Client: My target is an Lrp family DNA-binding transcriptional regulator from Phyllobacterium, possibly just one domain: MKPVFLQLQCAPGKTYEVAKTLFEREIVSELYSTSGEFDLLAKIYIPEDQDIGKFININVLDIAGIARSLTTLTFTAF

My starting binder is a nanobody: QVQLVESGGGSVQAGGSLRLSCAASGSISSDSTMGWYRQAPGKQRELVAAISSNEYPFYADFVKGRFTISRDNAKNTVYLQMNSLKPEDTAVYYCKARDFAYSSSYGEGSYWGQGTQVTVSS

Predicted structure:
């Protein structure tokens, strides 16, 4: 599986329900509460044989309570 | 192969406390999520608490404030400290681990414990 980082802005009062759904879908390995424009930073795992944009749209962005997302792809770790 | 072994269940009076432990035997990666589910007779299994590899906890609404999840990554062990127990907390509690180090398939690397009984009498 391939890791992708998402920053998620949640509707007021919805951050907990978004986090709950991410855990229940078993796609998040790391999750952080963040300050600023976004509420969550998530490390999401995507199957290598799947389109990244389609996977995120189907498995993340359909979660009620997400207002915006920003996807950061990774290539090489130090 | 990863095997999960729960301990710490038992019987307690309402208002009492129990601490559940779940140890993973074998290799589980540092990039894993662990958690606790419960199932009462005649009910569906429900998520109680989960904790990410970076120790971000999640609690179901019904247990928040009474239970604390934690993990010891050196021992590959997750804990559930259960305080202020109520009779409605009576259930079999199951440990679950999701190890993301496994390849390609969504849902691969999921492991369940055998369950430990928690009984809370009024």
């Amino acid at each position: 599986m391939k890791p992708v980082f998402l920053q998620l802005q949640c509707a007021p009062g919805k951050t907990y329900e978004v986090a709950k759904t991410l855990f229940e879908r078993e796609i998040v390995s790391e999750l952080y509460s963040t300050s600023g424009e976004f509420d969550l930073l998530a490390k999401i795992y995507i199957p290598e044989d799947q389109d990244i944009g389609k996977f995120i749209n189907i498995n993340v962005l359909d979660i009620a309570g997400i207002a915006r997302s920003l996807t950061t792809l990774t290539f090489t770790a130090f | 192969q990863v095997q999960l072994v729960e301990s710490g269940g038992g019987s307690v009076q309402a208002g009492g406390s129990l601490r559940l432990s779940c140890a993973a035997s074998g290799s589980i990666s540092s990039d894993s999520t662990m958690g606790w589910y419960r199932q009462a007779p005649g009910k569906q299994r429900e998520l109680v608490a989960a904790i990410s590899s970076n120790e971000y906890p999640f609690y179901a609404d019904f247990v928040k404030g009474r239970f604390t999840i934690s993990r010891d990554n050196a021992k590959n062990t997750v804990y559930l400290q259960m305080n202020s127990l109520k009779p409605e907390d009576t259930a079999v509690y199951y440990c679950k681990a999701r190890d993301f180090a496994y390849s390609s398939s969504y849902g691969e690397g999921s492991y369940w414990g055998q369950g430990t009984q928690v009984t809370v009498s009024s």

Where does it sit?

Consultant: On the target's helix bearing Y16 and F23, and the neighboring strands bearing S29 and Y45. Numbering runs sequentially along each chain, not by an antibody scheme. None of these binders has been made or tested, so structures and outcomes alike are predictions.

Client: Would D31M+S52I help or hurt the interaction?

Consultant: It is predicted to hurt badly, leaving no reliable pose. The binder's D31 hydrogen-bonds to the target's S29 and Y45 and forms a salt bridge with K43, which methionine cannot replace. Isoleucine also adds bulk beside the target's F23.

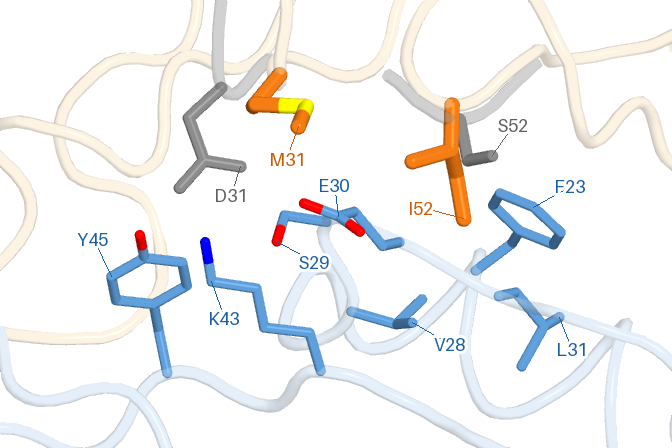
D31M+S52I overlaid on the earlier pose near target F23, S29, K43 and Y45, with old side chains gray, new ones orange and target residues blue. Throughout, dashed lines are the polar contacts of just the one model drawn; a bond that most other predictions lack is treated as absent in the text.

Client: With Y56E+F100Q, does the binder become less sticky?

Consultant: Yes, far less, the predictions say, with no dependable pose. Y56 rests against the target's F23 and L31, and F100 covers its E26–S29 stretch and Y45. Polar replacements probably suit these greasy contacts poorly.

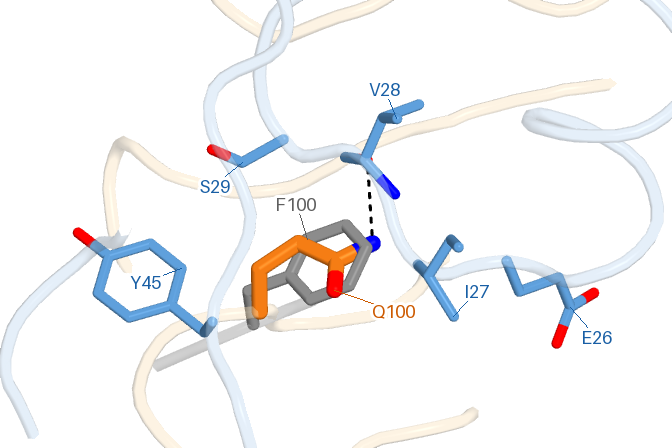
F100Q beside target I27, V28 and Y45.

Client: If it carried S52T+S103A, would binding get stronger?

Consultant: Yes, much stronger by prediction, making this the current lead. Position 52 shifts from the target's F23 to S29, while A103 gains a backbone hydrogen bond with the target's M1. Either swap could be responsible.

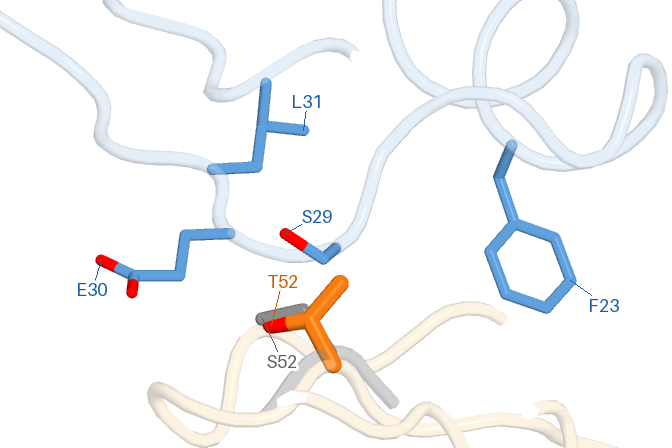
S52T beside target F23 and S29.

Client: Building on that, how would you describe the impact of D31V+S53Y?

Consultant: Strongly negative, most likely. Valine still touches the target's Y45 but loses aspartate's polar bonds. Tyrosine gives up serine's hydrogen bonding to the target's S29 backbone, perhaps because it is too large there.

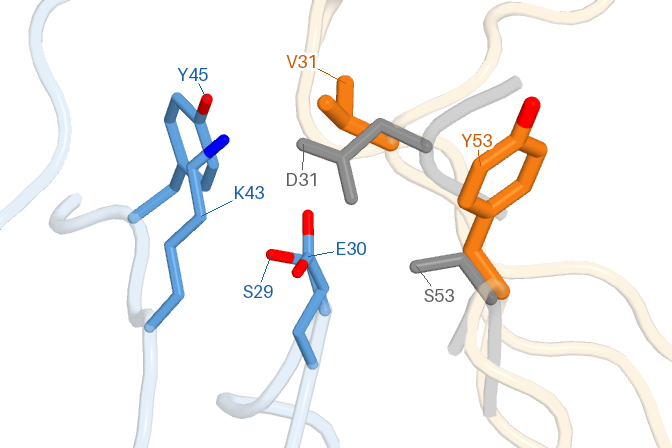
D31V+S53Y beside target S29, K43 and Y45.

Client: Would Y106R+S110G help or hurt?

Consultant: Neither, really, in the predictions, so the lead stands. Y106 lies against the target's M1, I27, P47 and F55 and bonds to the Y45 backbone, whereas neither new residue holds a lasting contact. The contacts don't explain why that costs so little.

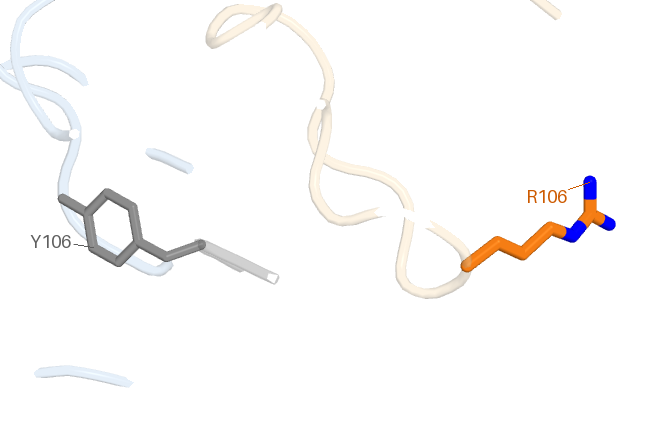
Y106R with the old binder overlaid on the new pose, and no target residue close enough to draw.

Client: Does A50F+F100I make it less sticky?

Consultant: Yes, much less, as modelled. Position 50 touches the target's F23 either way, but isoleucine loses phenylalanine's reach to the target's E26 and S29, and the A103 backbone bond disappears. A broad ring may cover this strip better.

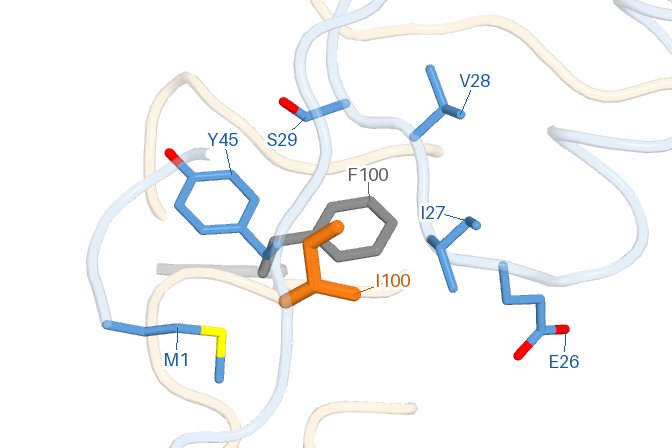
F100I beside target E26, I27, V28, S29 and Y45.

Client: Would Y56W+S104T strengthen binding?

Consultant: No, predicted binding stays about the same, and neither swap is kept. Tryptophan extends from the target's L31 to Y32, S33 and L40 without evident benefit. Position 104, in CDR3, still only grazes the target.

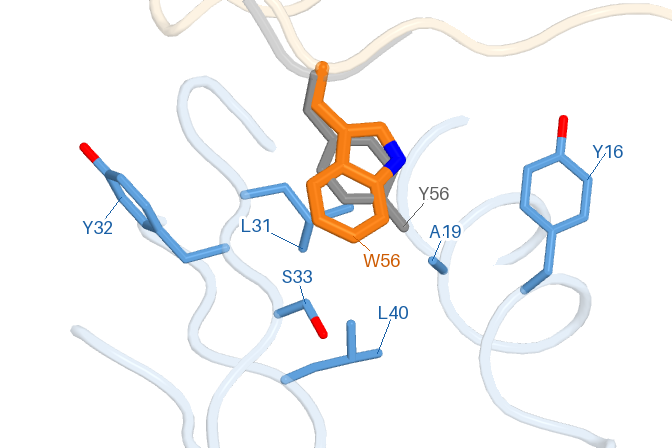
Y56W beside target L31, Y32, S33 and L40.

Client: What is the impact of T52R+S53A?

Consultant: Very negative, most likely, with no convincing pose. Both CDR2 positions sit against the target's S29. Arginine may crowd that strand, while alanine lacks serine's hydroxyl for hydrogen bonding.

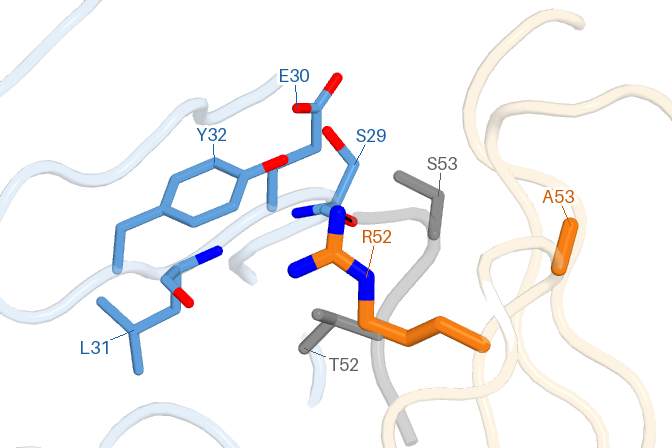
T52R+S53A beside target S29, E30 and L31.

Client: Would S53R+F58Y help or hurt?

Consultant: Hurt considerably, by prediction. Arginine gains a salt bridge with the target's E30 but keeps only part of the bonding to S29. Tyrosine loses F58's contact with the target's A19 and L31, suggesting that a hydroxyl fits poorly in that nonpolar spot.

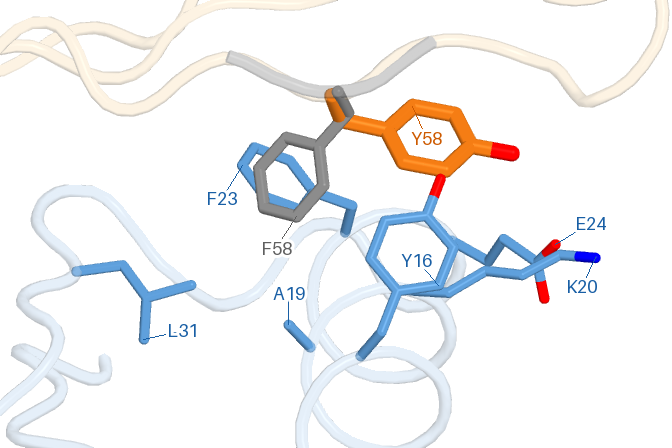
F58Y beside target A19, F23 and L31.

Client: Is the N54A+Y106G variant less sticky?

Consultant: Yes, far less is expected, and no pose is trustworthy. N54 lies along the target's E30 and Y32 and hydrogen-bonds to its L31 backbone. Since the Y106R variant holds up, I suspect the asparagine's loss, though glycine could also loosen CDR3.

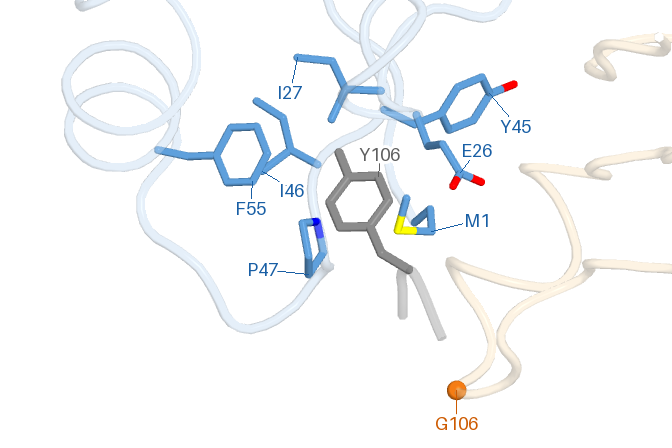
Y106G overlaid on the earlier pose near target I27, P47 and F55.

Client: With P57N+S104F, would binding get stronger?

Consultant: No, computed binding hardly moves, so the lead remains. Before and after, position 57 only brushes the target's Y16, and position 104 its M1.

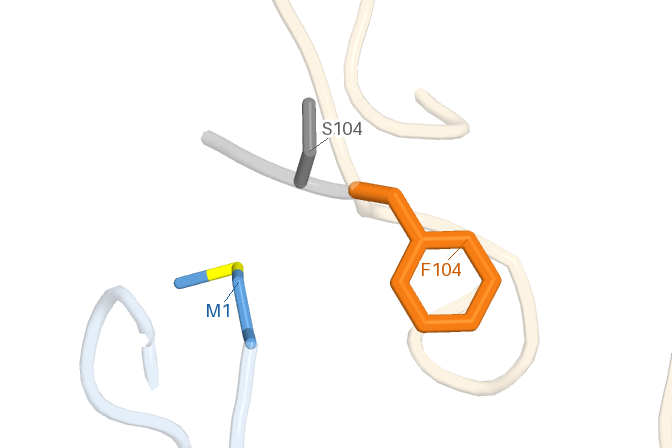
S104F beside target M1.

Client: How would you describe the effect of D31M+N54S?

Consultant: Sharply negative, most likely, without a settled pose. Methionine removes the charge facing the target's K43, and serine may be too short to reach its L31 backbone.

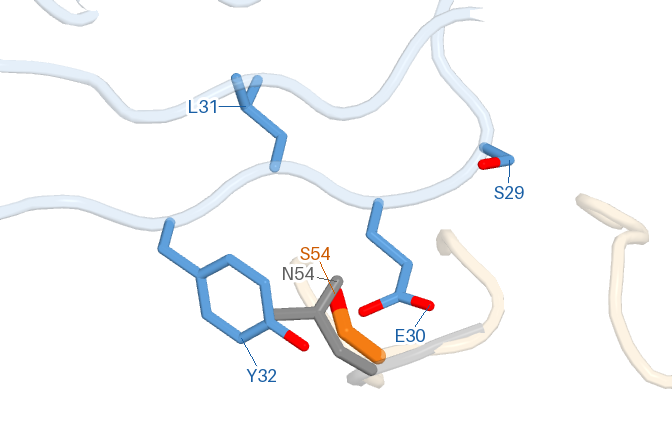
N54S beside target E30, L31 and Y32.

Client: Would P57T+S110L help or hurt?

Consultant: It is predicted to help, and this becomes the current lead. T57 still just skims the target's Y16, and L110 has no persistent contact. However, Y56 now reaches the target's A19, and F100 its M1, so the benefit may be indirect.

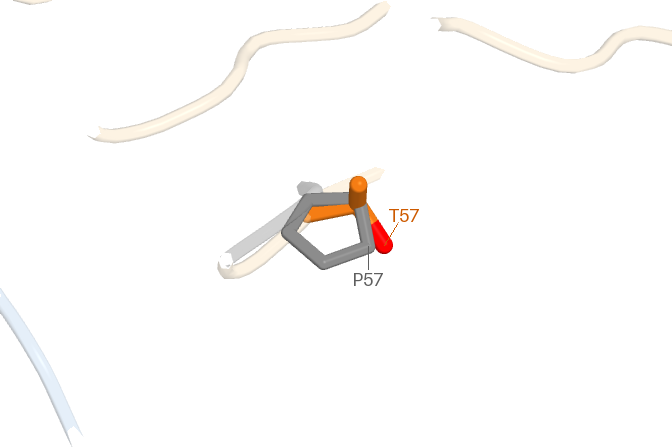
P57T, with no target residue close enough to draw.

Client: On that lead, does T52P+S53T reduce stickiness?

Consultant: Yes, greatly, in the predictions. Position 52, against the target's F23 in this lead, keeps that contact, and T53 keeps the S29 bonds. But D31 loses its links to the target's S29 and K43, perhaps because the loops shift.

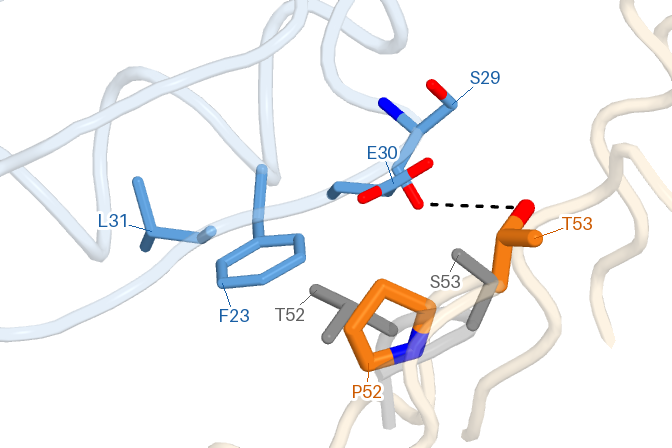
T52P+S53T beside target F23 and S29.

Client: Would T57P+S104E make binding stronger?

Consultant: No, it is expected to stay about level, so neither is adopted. Both positions remain peripheral, though Y56 loses the target's A19. Restoring proline costs little here, which cautions against crediting T57 alone for the earlier gain.

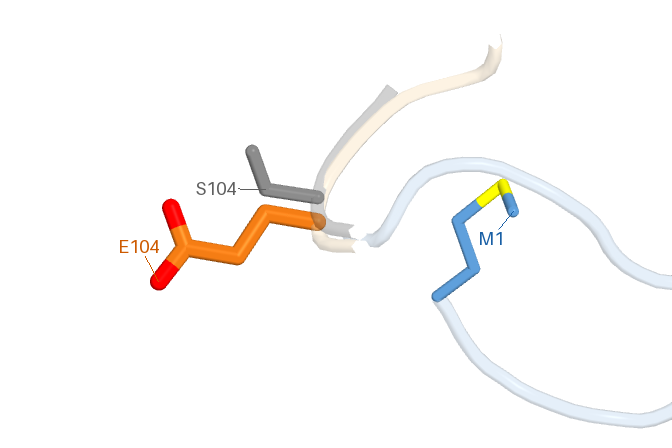
S104E beside target M1.

Client: What impact would T52I+N54Y have?

Consultant: A large negative one, most likely. Isoleucine spreads along the target's V28–L31, tyrosine loses N54's hold, and S53 switches its bonding from the target's S29 to L31. The extra bulk seems to displace CDR2 along the strand.

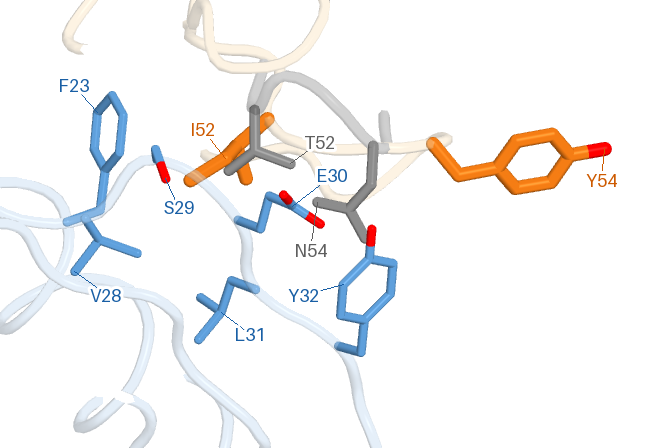
T52I+N54Y beside target V28, S29, L31 and Y32.

Client: Would F58M+R98V help or hurt?

Consultant: Hurt a lot, as modelled. Methionine keeps F58's contacts on the target's helix but misses L31, and valine gives up R98's salt bridge with the target's E26. Either loss could matter.

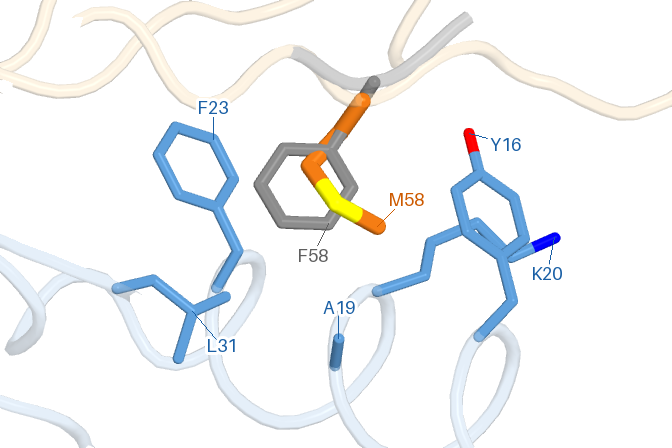
F58M beside target Y16, F23 and L31.

Client: Does Y56E+F58Y leave it less sticky?

Consultant: Yes, far less by prediction, with no credible pose. Both original rings touch the target's A19 and L31, where a charge and an added hydroxyl are probably unwelcome.

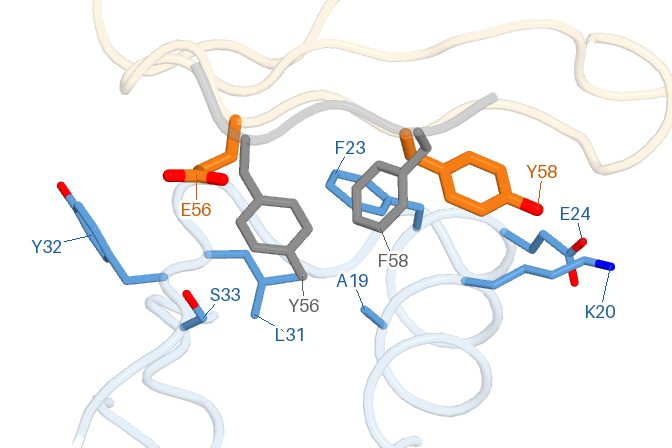
Y56E+F58Y beside target A19, F23 and L31.

Client: If it carried D31H+S105M, would binding strengthen?

Consultant: No, it is predicted to weaken instead. Histidine only grazes aspartate's partners on the target, S29, K43 and Y45, and position 105 stays marginal. R98's salt bridge and A103's backbone bond also vanish.

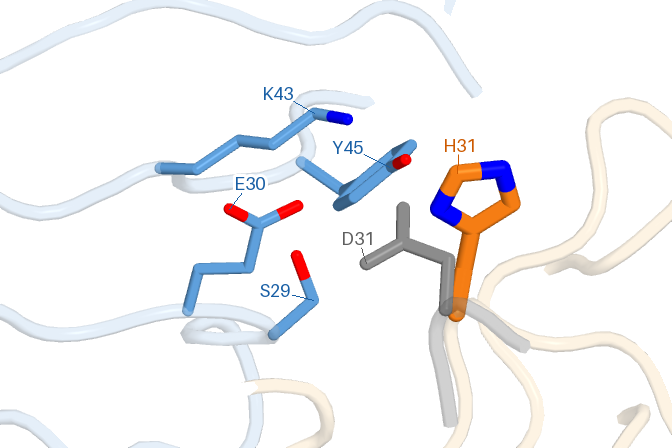
D31H beside target S29, K43 and Y45.

Client: Which design comes out best, and what does this target want?

Consultant: The best carries S52T+P57T+S103A+S110L and is predicted to bind far better than the start, with a confident interface: QVQLVESGGGSVQAGGSLRLSCAASGSISSDSTMGWYRQAPGKQRELVAAITSNEYTFYADFVKGRFTISRDNAKNTVYLQMNSLKPEDTAVYYCKARDFAYASSYGEGLYWGQGTQVTVSS

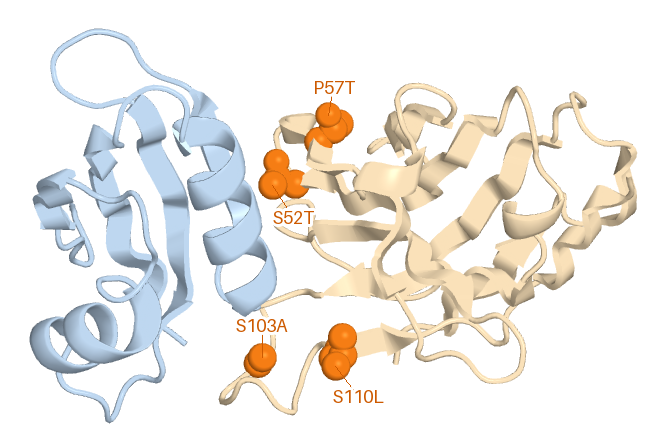
The final complex, with the target pale blue, the binder pale orange and changed side chains as orange spheres.

Consultant: The swaps come in pairs, so single-position lessons are inferences. Along the target's strands, the predictions favor small polar binder residues: D31 facing S29, K43 and Y45, and T52, S53 and N54 following the S29–Y32 edge. The target's hydrophobic patch around A19, F23 and L31 suits phenylalanine at 58 and tyrosine or tryptophan at 56.

In CDR3, they favor F100 across the target's I27, V28 and Y45, with A103 bonding through its backbone to M1, and positive K96 and R98 facing E26. Binder positions 57, 104 and 110 look tolerant, and 106 accepts arginine despite its lost contacts.

The predictions argue against replacing D31 or N54, adding bulk or proline at 52, enlarging 53, putting a negative charge at 56, and trading away either phenylalanine at 58 or 100.